The starting design is an antibody Fv that sits over a short loop and the flanking helices of its target, a FrmR family DNA-binding transcriptional regulator from Pseudomonadota.

Target sequence: MRKDIKASCQKRLSRIEGQVRGLSKMVDEDRYCIDIVTQISAVRAALRRVEEEVLRDHVSHCVEHAITSGNKTDQREKIAELMAVIGRSDR

Starting design: VH: QVQLVQSGAEVKKPGASVKVSCKASGYTGTLFMDHWVRQAPGQGLEWMGYINWDNGEPKYAPRLQDRVTMTRDTSTSTVYMELSSLRSEDTAVYYCARLPGPRRELYWGQGTTVTVSS VL: DVVMTQSPLSLPVTLGQPASISCKSSQSVEDAFGTIYLHWFQQRPGQSPRRLIYKVSNRASGVPDRFSGSGSGTDFTLKISRVEAEDVGVYYCMQDLNIPYTFGQGTRLEIK

Every structure and every verdict on binding here is computed, not measured. Binder residues are marked HC for heavy chain or LC for light chain, and unmarked residues are the target's. Numbering is sequential along each chain and follows no antibody scheme.

The heavy chain faces an acidic stretch. HC M33 rests against D30, HC Y50 hydrogen-bonds to the backbone of E29, and HC N52 hydrogen-bonds to D30. HC K59 forms a salt bridge with D28, and HC R104 with D35. In the light chain, LC F33 lies against the helices, beside LC A32 at Q19. LC Y37 leans on R31, LC D96 holds R31 by a salt bridge and a backbone hydrogen bond, and the backbone of LC L97 hydrogen-bonds to K25. Each round alters the working design, the best variant so far.

Round 1 makes the substitution HC Y50R in CDR-H2, and the ranking is about unchanged. Arginine keeps the tyrosine's hydrogen bond to the E29 backbone. Elsewhere, new hydrogen bonds join the LC L97 backbone to R31 and LC N98 to K25, while HC K59 loses its packing against D28 and E29 and HC R104 loses its salt bridge. The gains and losses may cancel. Tyrosine stays.

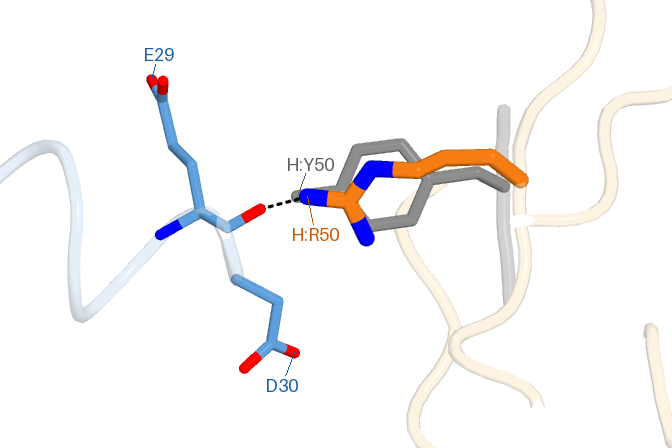
HC Y50R beside E29 and D30, with the old side chain in gray, the new one in orange and target residues in blue. In every panel, a dashed line is a polar contact in that particular model; only those that persist from model to model count as bonds in the text.

Round 2 tries LC F33N in CDR-L1, which ranks lower. The phenylalanine ring covers Q19, L23, Q39, A42 and V43, a helical patch with considerable nonpolar surface. The variant cannot be placed reliably, so its contacts are unknown, but a small polar amide probably covers that surface poorly. The working design keeps phenylalanine.

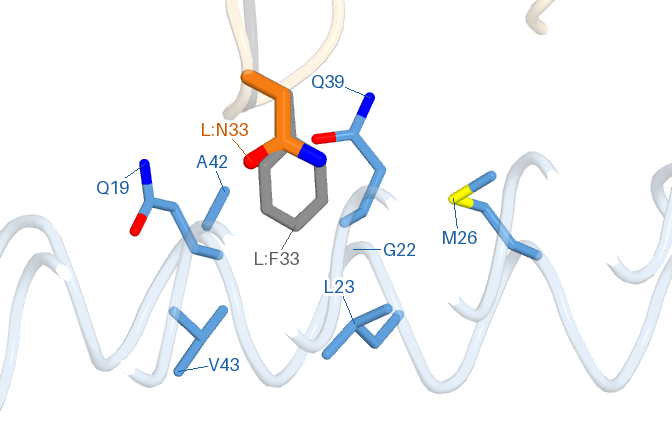
LC F33N laid onto the working design's pose, near Q19, L23, Q39, A42 and V43.

In round 3, HC R104K in CDR-H3 comes with LC F33T, and the calculation disfavors the pair. No dependable pose emerges. Lysine retains the charge that arginine offers D35, though with fewer hydrogen-bond donors, while threonine is much smaller than the ring it replaces on the helices. Either could contribute, and neither is kept.

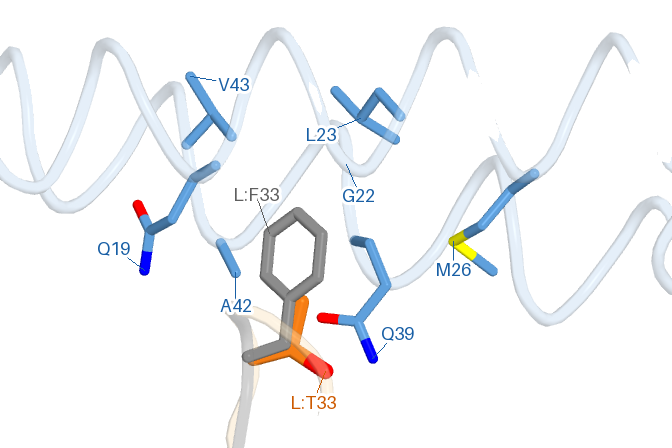
LC F33T superimposed on the earlier pose, facing Q19, L23, Q39, A42 and V43.

Round 4 combines HC K59Y in CDR-H2 with LC I99D in CDR-L3, a pairing expected to hurt. Beforehand, the lysine lies along D28 and E29 and pairs with the charge of D28, while the isoleucine only grazes E29. The variant's placement is uncertain. Removing a positive charge and adding a negative one beside these carboxylates plausibly spoils the electrostatic match. Both substitutions are dropped.

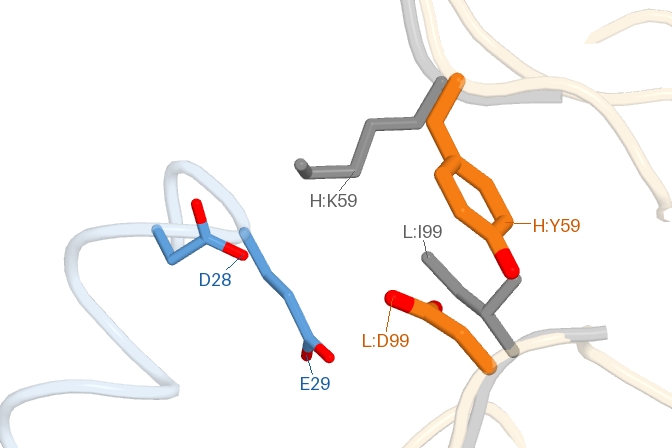
HC K59Y and LC I99D overlaid on the earlier pose, next to D28 and E29.

Round 5 introduces LC F33Y and LC Y37P, both in CDR-L1, and the variant ranks lower. The original rings contact the helical patch and R31 respectively, and the new contacts cannot be assigned. Tyrosine may push a hydroxyl into nonpolar surroundings, while proline removes the aromatic surface beside R31 and may distort the binder's loop. The working design is unchanged.

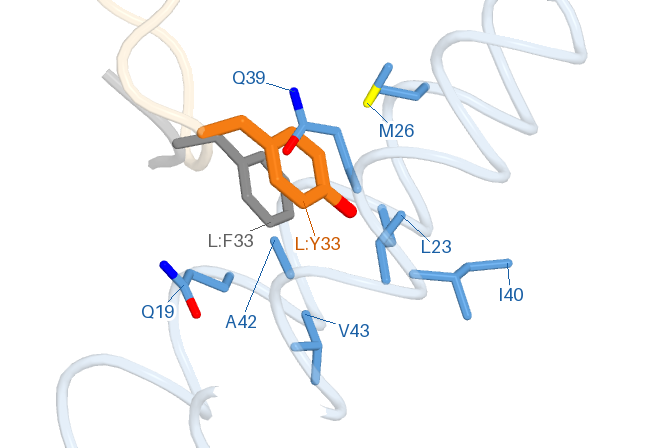
LC F33Y placed on the earlier pose, among Q19, L23, M26, Q39 and V43.

Round 6 tests HC M33L in CDR-H1, and the calculation favors it. Leucine rests against D30 just as methionine does, so the differences lie elsewhere. HC Y50 now packs against D30 and hydrogen-bonds to it, and LC F33 reaches M26, although HC K59 slips off E29. The branched, less flexible leucine may help its neighbors settle around the target's loop. HC M33L enters the working design.

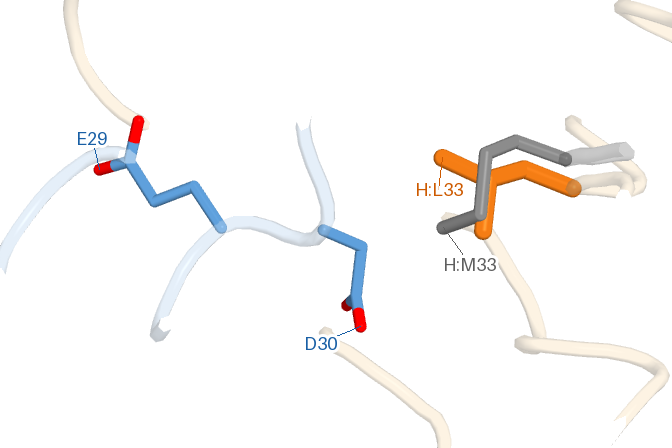
HC M33L with target residues E29 and D30.

With HC G101K in CDR-H3, round 7 ranks about level with the working design. Glycine has no consistent contact, whereas lysine lies against D30 and Y32. Meanwhile the salt bridge from HC R104 to D35 disappears, which may offset the added packing. Glycine is retained.

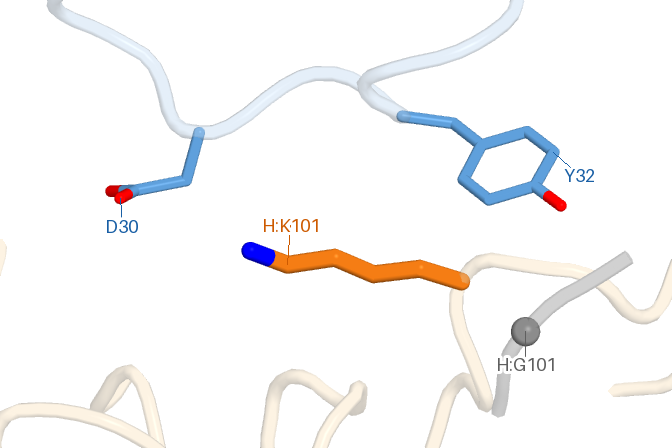
HC G101K alongside D30 and Y32.

Round 8 pairs HC R104Y with LC F33Y and ranks far lower. In the working design, the arginine lies against Y32 and bridges to D35, and the phenylalanine covers Q19, G22, L23, M26, Q39 and V43. The variant has no trustworthy pose. A neutral tyrosine cannot replace the salt bridge, and an extra hydroxyl may fit the helical patch badly, but their shares of the drop cannot be separated. Neither is carried forward.

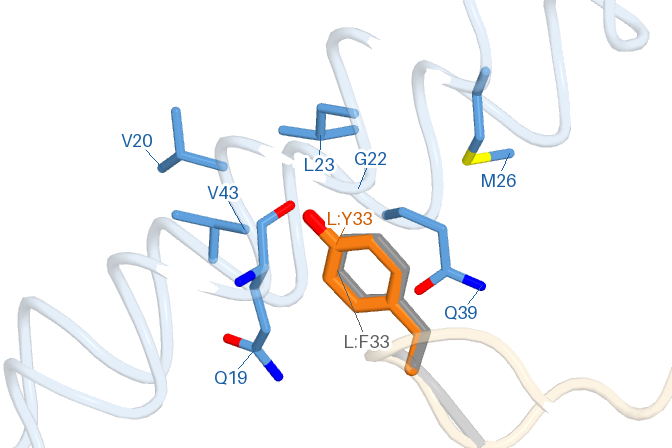
LC F33Y laid over the earlier pose, near Q19, G22, L23, M26, Q39 and V43.

Round 9 changes CDR-H2 with HC Y50N and HC K59M, which together are strongly disfavored. The tyrosine hydrogen-bonds to D30 and the E29 backbone, and the lysine engages both the carboxylate and the backbone of D28. Where the variant sits is unclear. Asparagine is probably too short to stand in for tyrosine, and methionine has roughly lysine's reach without its charge or donor group. The pair is set aside.

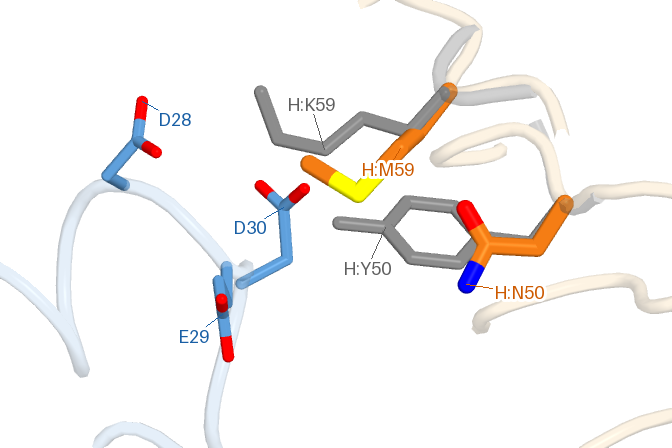
HC K59M and HC Y50N mapped onto the earlier pose, by D28, E29 and D30.

Round 10 brings LC L97Q and LC I99R into CDR-L3, and the result ranks higher. Glutamine preserves the hydrogen bond to K25, which uses the binder's backbone. Where isoleucine merely brushes E29, arginine lies against it and forms salt bridges with D28 and E29. LC Y101 also gains a hydrogen bond to E29, while some packing is lost between HC N52 and D30, HC K59 and D28, and LC A32 and Q19. The new charge pairing is a plausible explanation, though neither substitution is tested alone. Both join the working design.

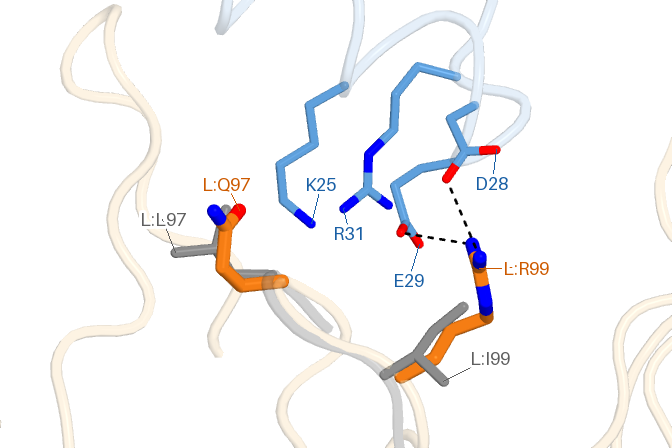
LC L97Q and LC I99R with K25, D28, E29 and R31.

The substitution in round 11 is LC Y101L in CDR-L3, and it is expected to hurt. Leucine lacks the hydroxyl for a hydrogen bond to E29 and finds no lasting contact of its own. LC R99 also loses its salt bridge to E29, suggesting that the tyrosine helps hold this glutamate where the arginine can reach it. Tyrosine remains.

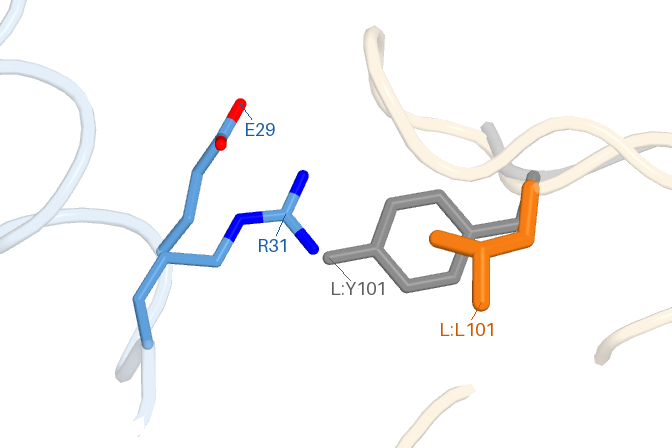
LC Y101L near E29 and R31.

Round 12 puts HC N52P in CDR-H2 together with LC F33Y, and the calculation strongly disfavors the combination. It yields no reliable placement. Proline cannot reproduce the asparagine's hydrogen bond to D30 and may strain the CDR, while tyrosine adds bulk and polarity at the helical patch. Every variant containing LC F33Y has ranked lower, but always with a second substitution, so the hydroxyl is only a suspect. Both changes are discarded.

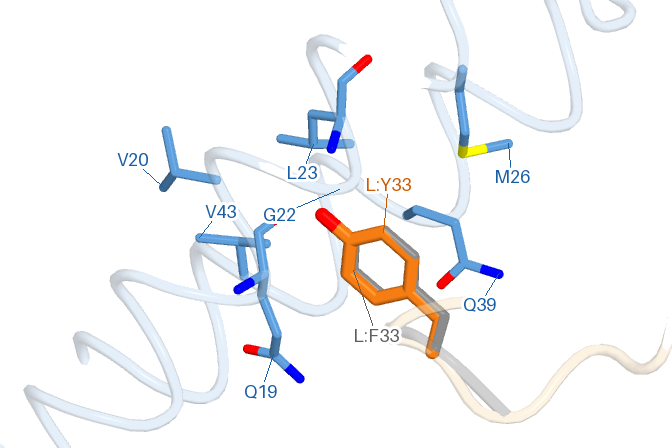
LC F33Y set onto the earlier pose, opposite Q19, G22, L23, M26, Q39 and V43.

In round 13, HC P102K in CDR-H3 and LC Q97E make little difference to the ranking. Lysine meets Y32, where proline has no steady contact. Glutamate keeps the backbone hydrogen bond to K25 and adds salt bridges with K25 and R31, but HC R104 loses its bridge to D35. Charged groups must shed water to pair, which may be another reason the added bridges bring no net gain. The working design stands.

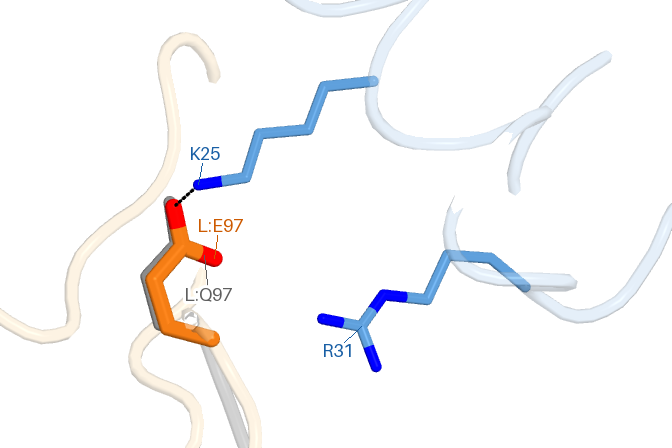
LC Q97E with target residues K25 and R31.

Round 14 applies HC G101K to the updated working design, and the outcome is again neutral. Lysine supplies packing against D30 and Y32 that glycine lacks, and LC R99 gains a hydrogen bond to the D28 backbone. However, D35 loses its salt bridges to both HC R104 and LC K55 in CDR-L2. This looks like another even trade, and glycine stays.

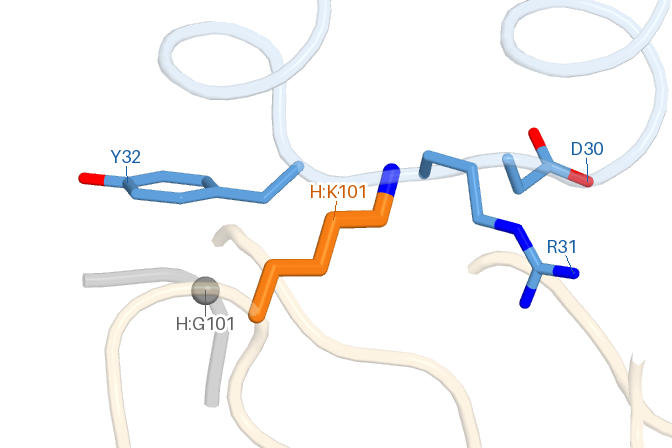
HC G101K beside D30, R31 and Y32.

Round 15 combines HC P100D in CDR-H3 with LC A32P in CDR-L1, and the pair is expected to help. Neither proline nor aspartate at HC 100 contacts the target consistently. At LC 32, alanine only skims G18, Q19 and G22, whereas proline packs against them. Glycines leave a shallow spot on a helix that may suit this compact ring, although an indirect effect of HC P100D cannot be excluded. Both are kept.

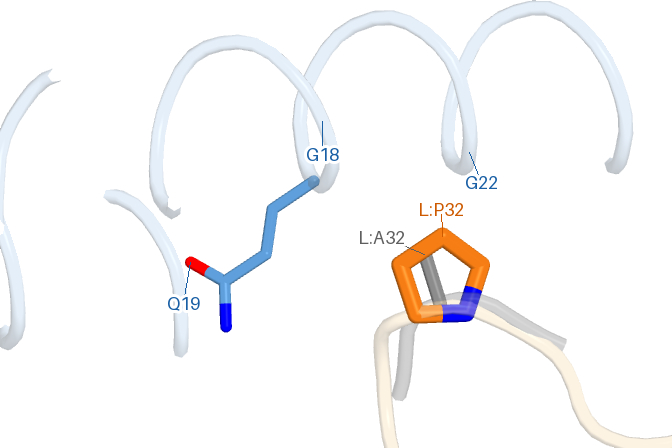
LC A32P against G18, Q19 and G22.

The best design overall carries HC M33L, HC P100D, LC A32P, LC L97Q and LC I99R. It ranks far higher than the start, and its interface is predicted with moderate confidence.

Final design: VH: QVQLVQSGAEVKKPGASVKVSCKASGYTGTLFLDHWVRQAPGQGLEWMGYINWDNGEPKYAPRLQDRVTMTRDTSTSTVYMELSSLRSEDTAVYYCARLDGPRRELYWGQGTTVTVSS VL: DVVMTQSPLSLPVTLGQPASISCKSSQSVEDPFGTIYLHWFQQRPGQSPRRLIYKVSNRASGVPDRFSGSGSGTDFTLKISRVEAEDVGVYYCMQDQNRPYTFGQGTRLEIK

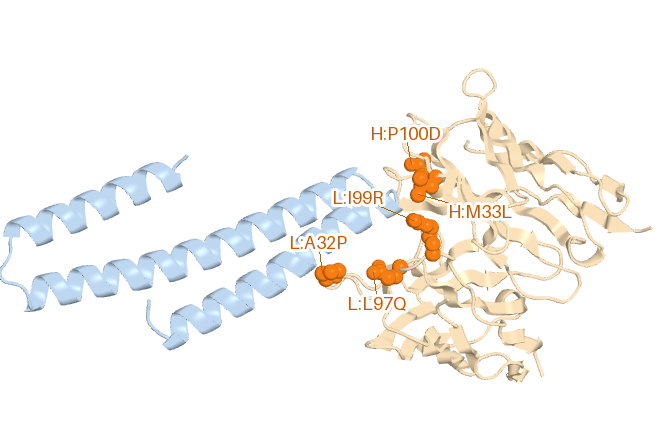
The whole final complex, with the target in pale blue, the binder in pale orange and side chains that differ from the start as orange spheres.

Against this target, the predictions favor positive charges and hydrogen-bond donors around D28, E29 and D30. LC R99 pairs with D28 and E29, and HC K59, in the final model, pairs with D30 while hydrogen-bonding to the D28 backbone. HC Y50, HC N52 and LC Y101 supply further hydrogen bonds, with arginine tolerated at HC 50 in the starting design. Leucine is preferred to methionine at HC 33. Farther along, R31 is met by aromatic LC Y37 and acidic LC D96, and D35 by basic HC R104 and LC K55, although the D35 bridges can be traded for other contacts. LC 97 reaches K25 through its backbone and accepts varied side chains.

On the helices, the favored design presents nonpolar rings, with phenylalanine at LC 33 and proline beside it at LC 32. The predictions argue against a small polar residue at LC 33 and against losing the hydrogen bond from LC Y101. Less directly, paired substitutions warn against tyrosine at LC 33 or HC 104, proline at HC 52 or LC 37, and removing positive charge or adding negative charge beside D28 and E29. Extra lysines in CDR-H3 add contacts without any predicted gain in binding.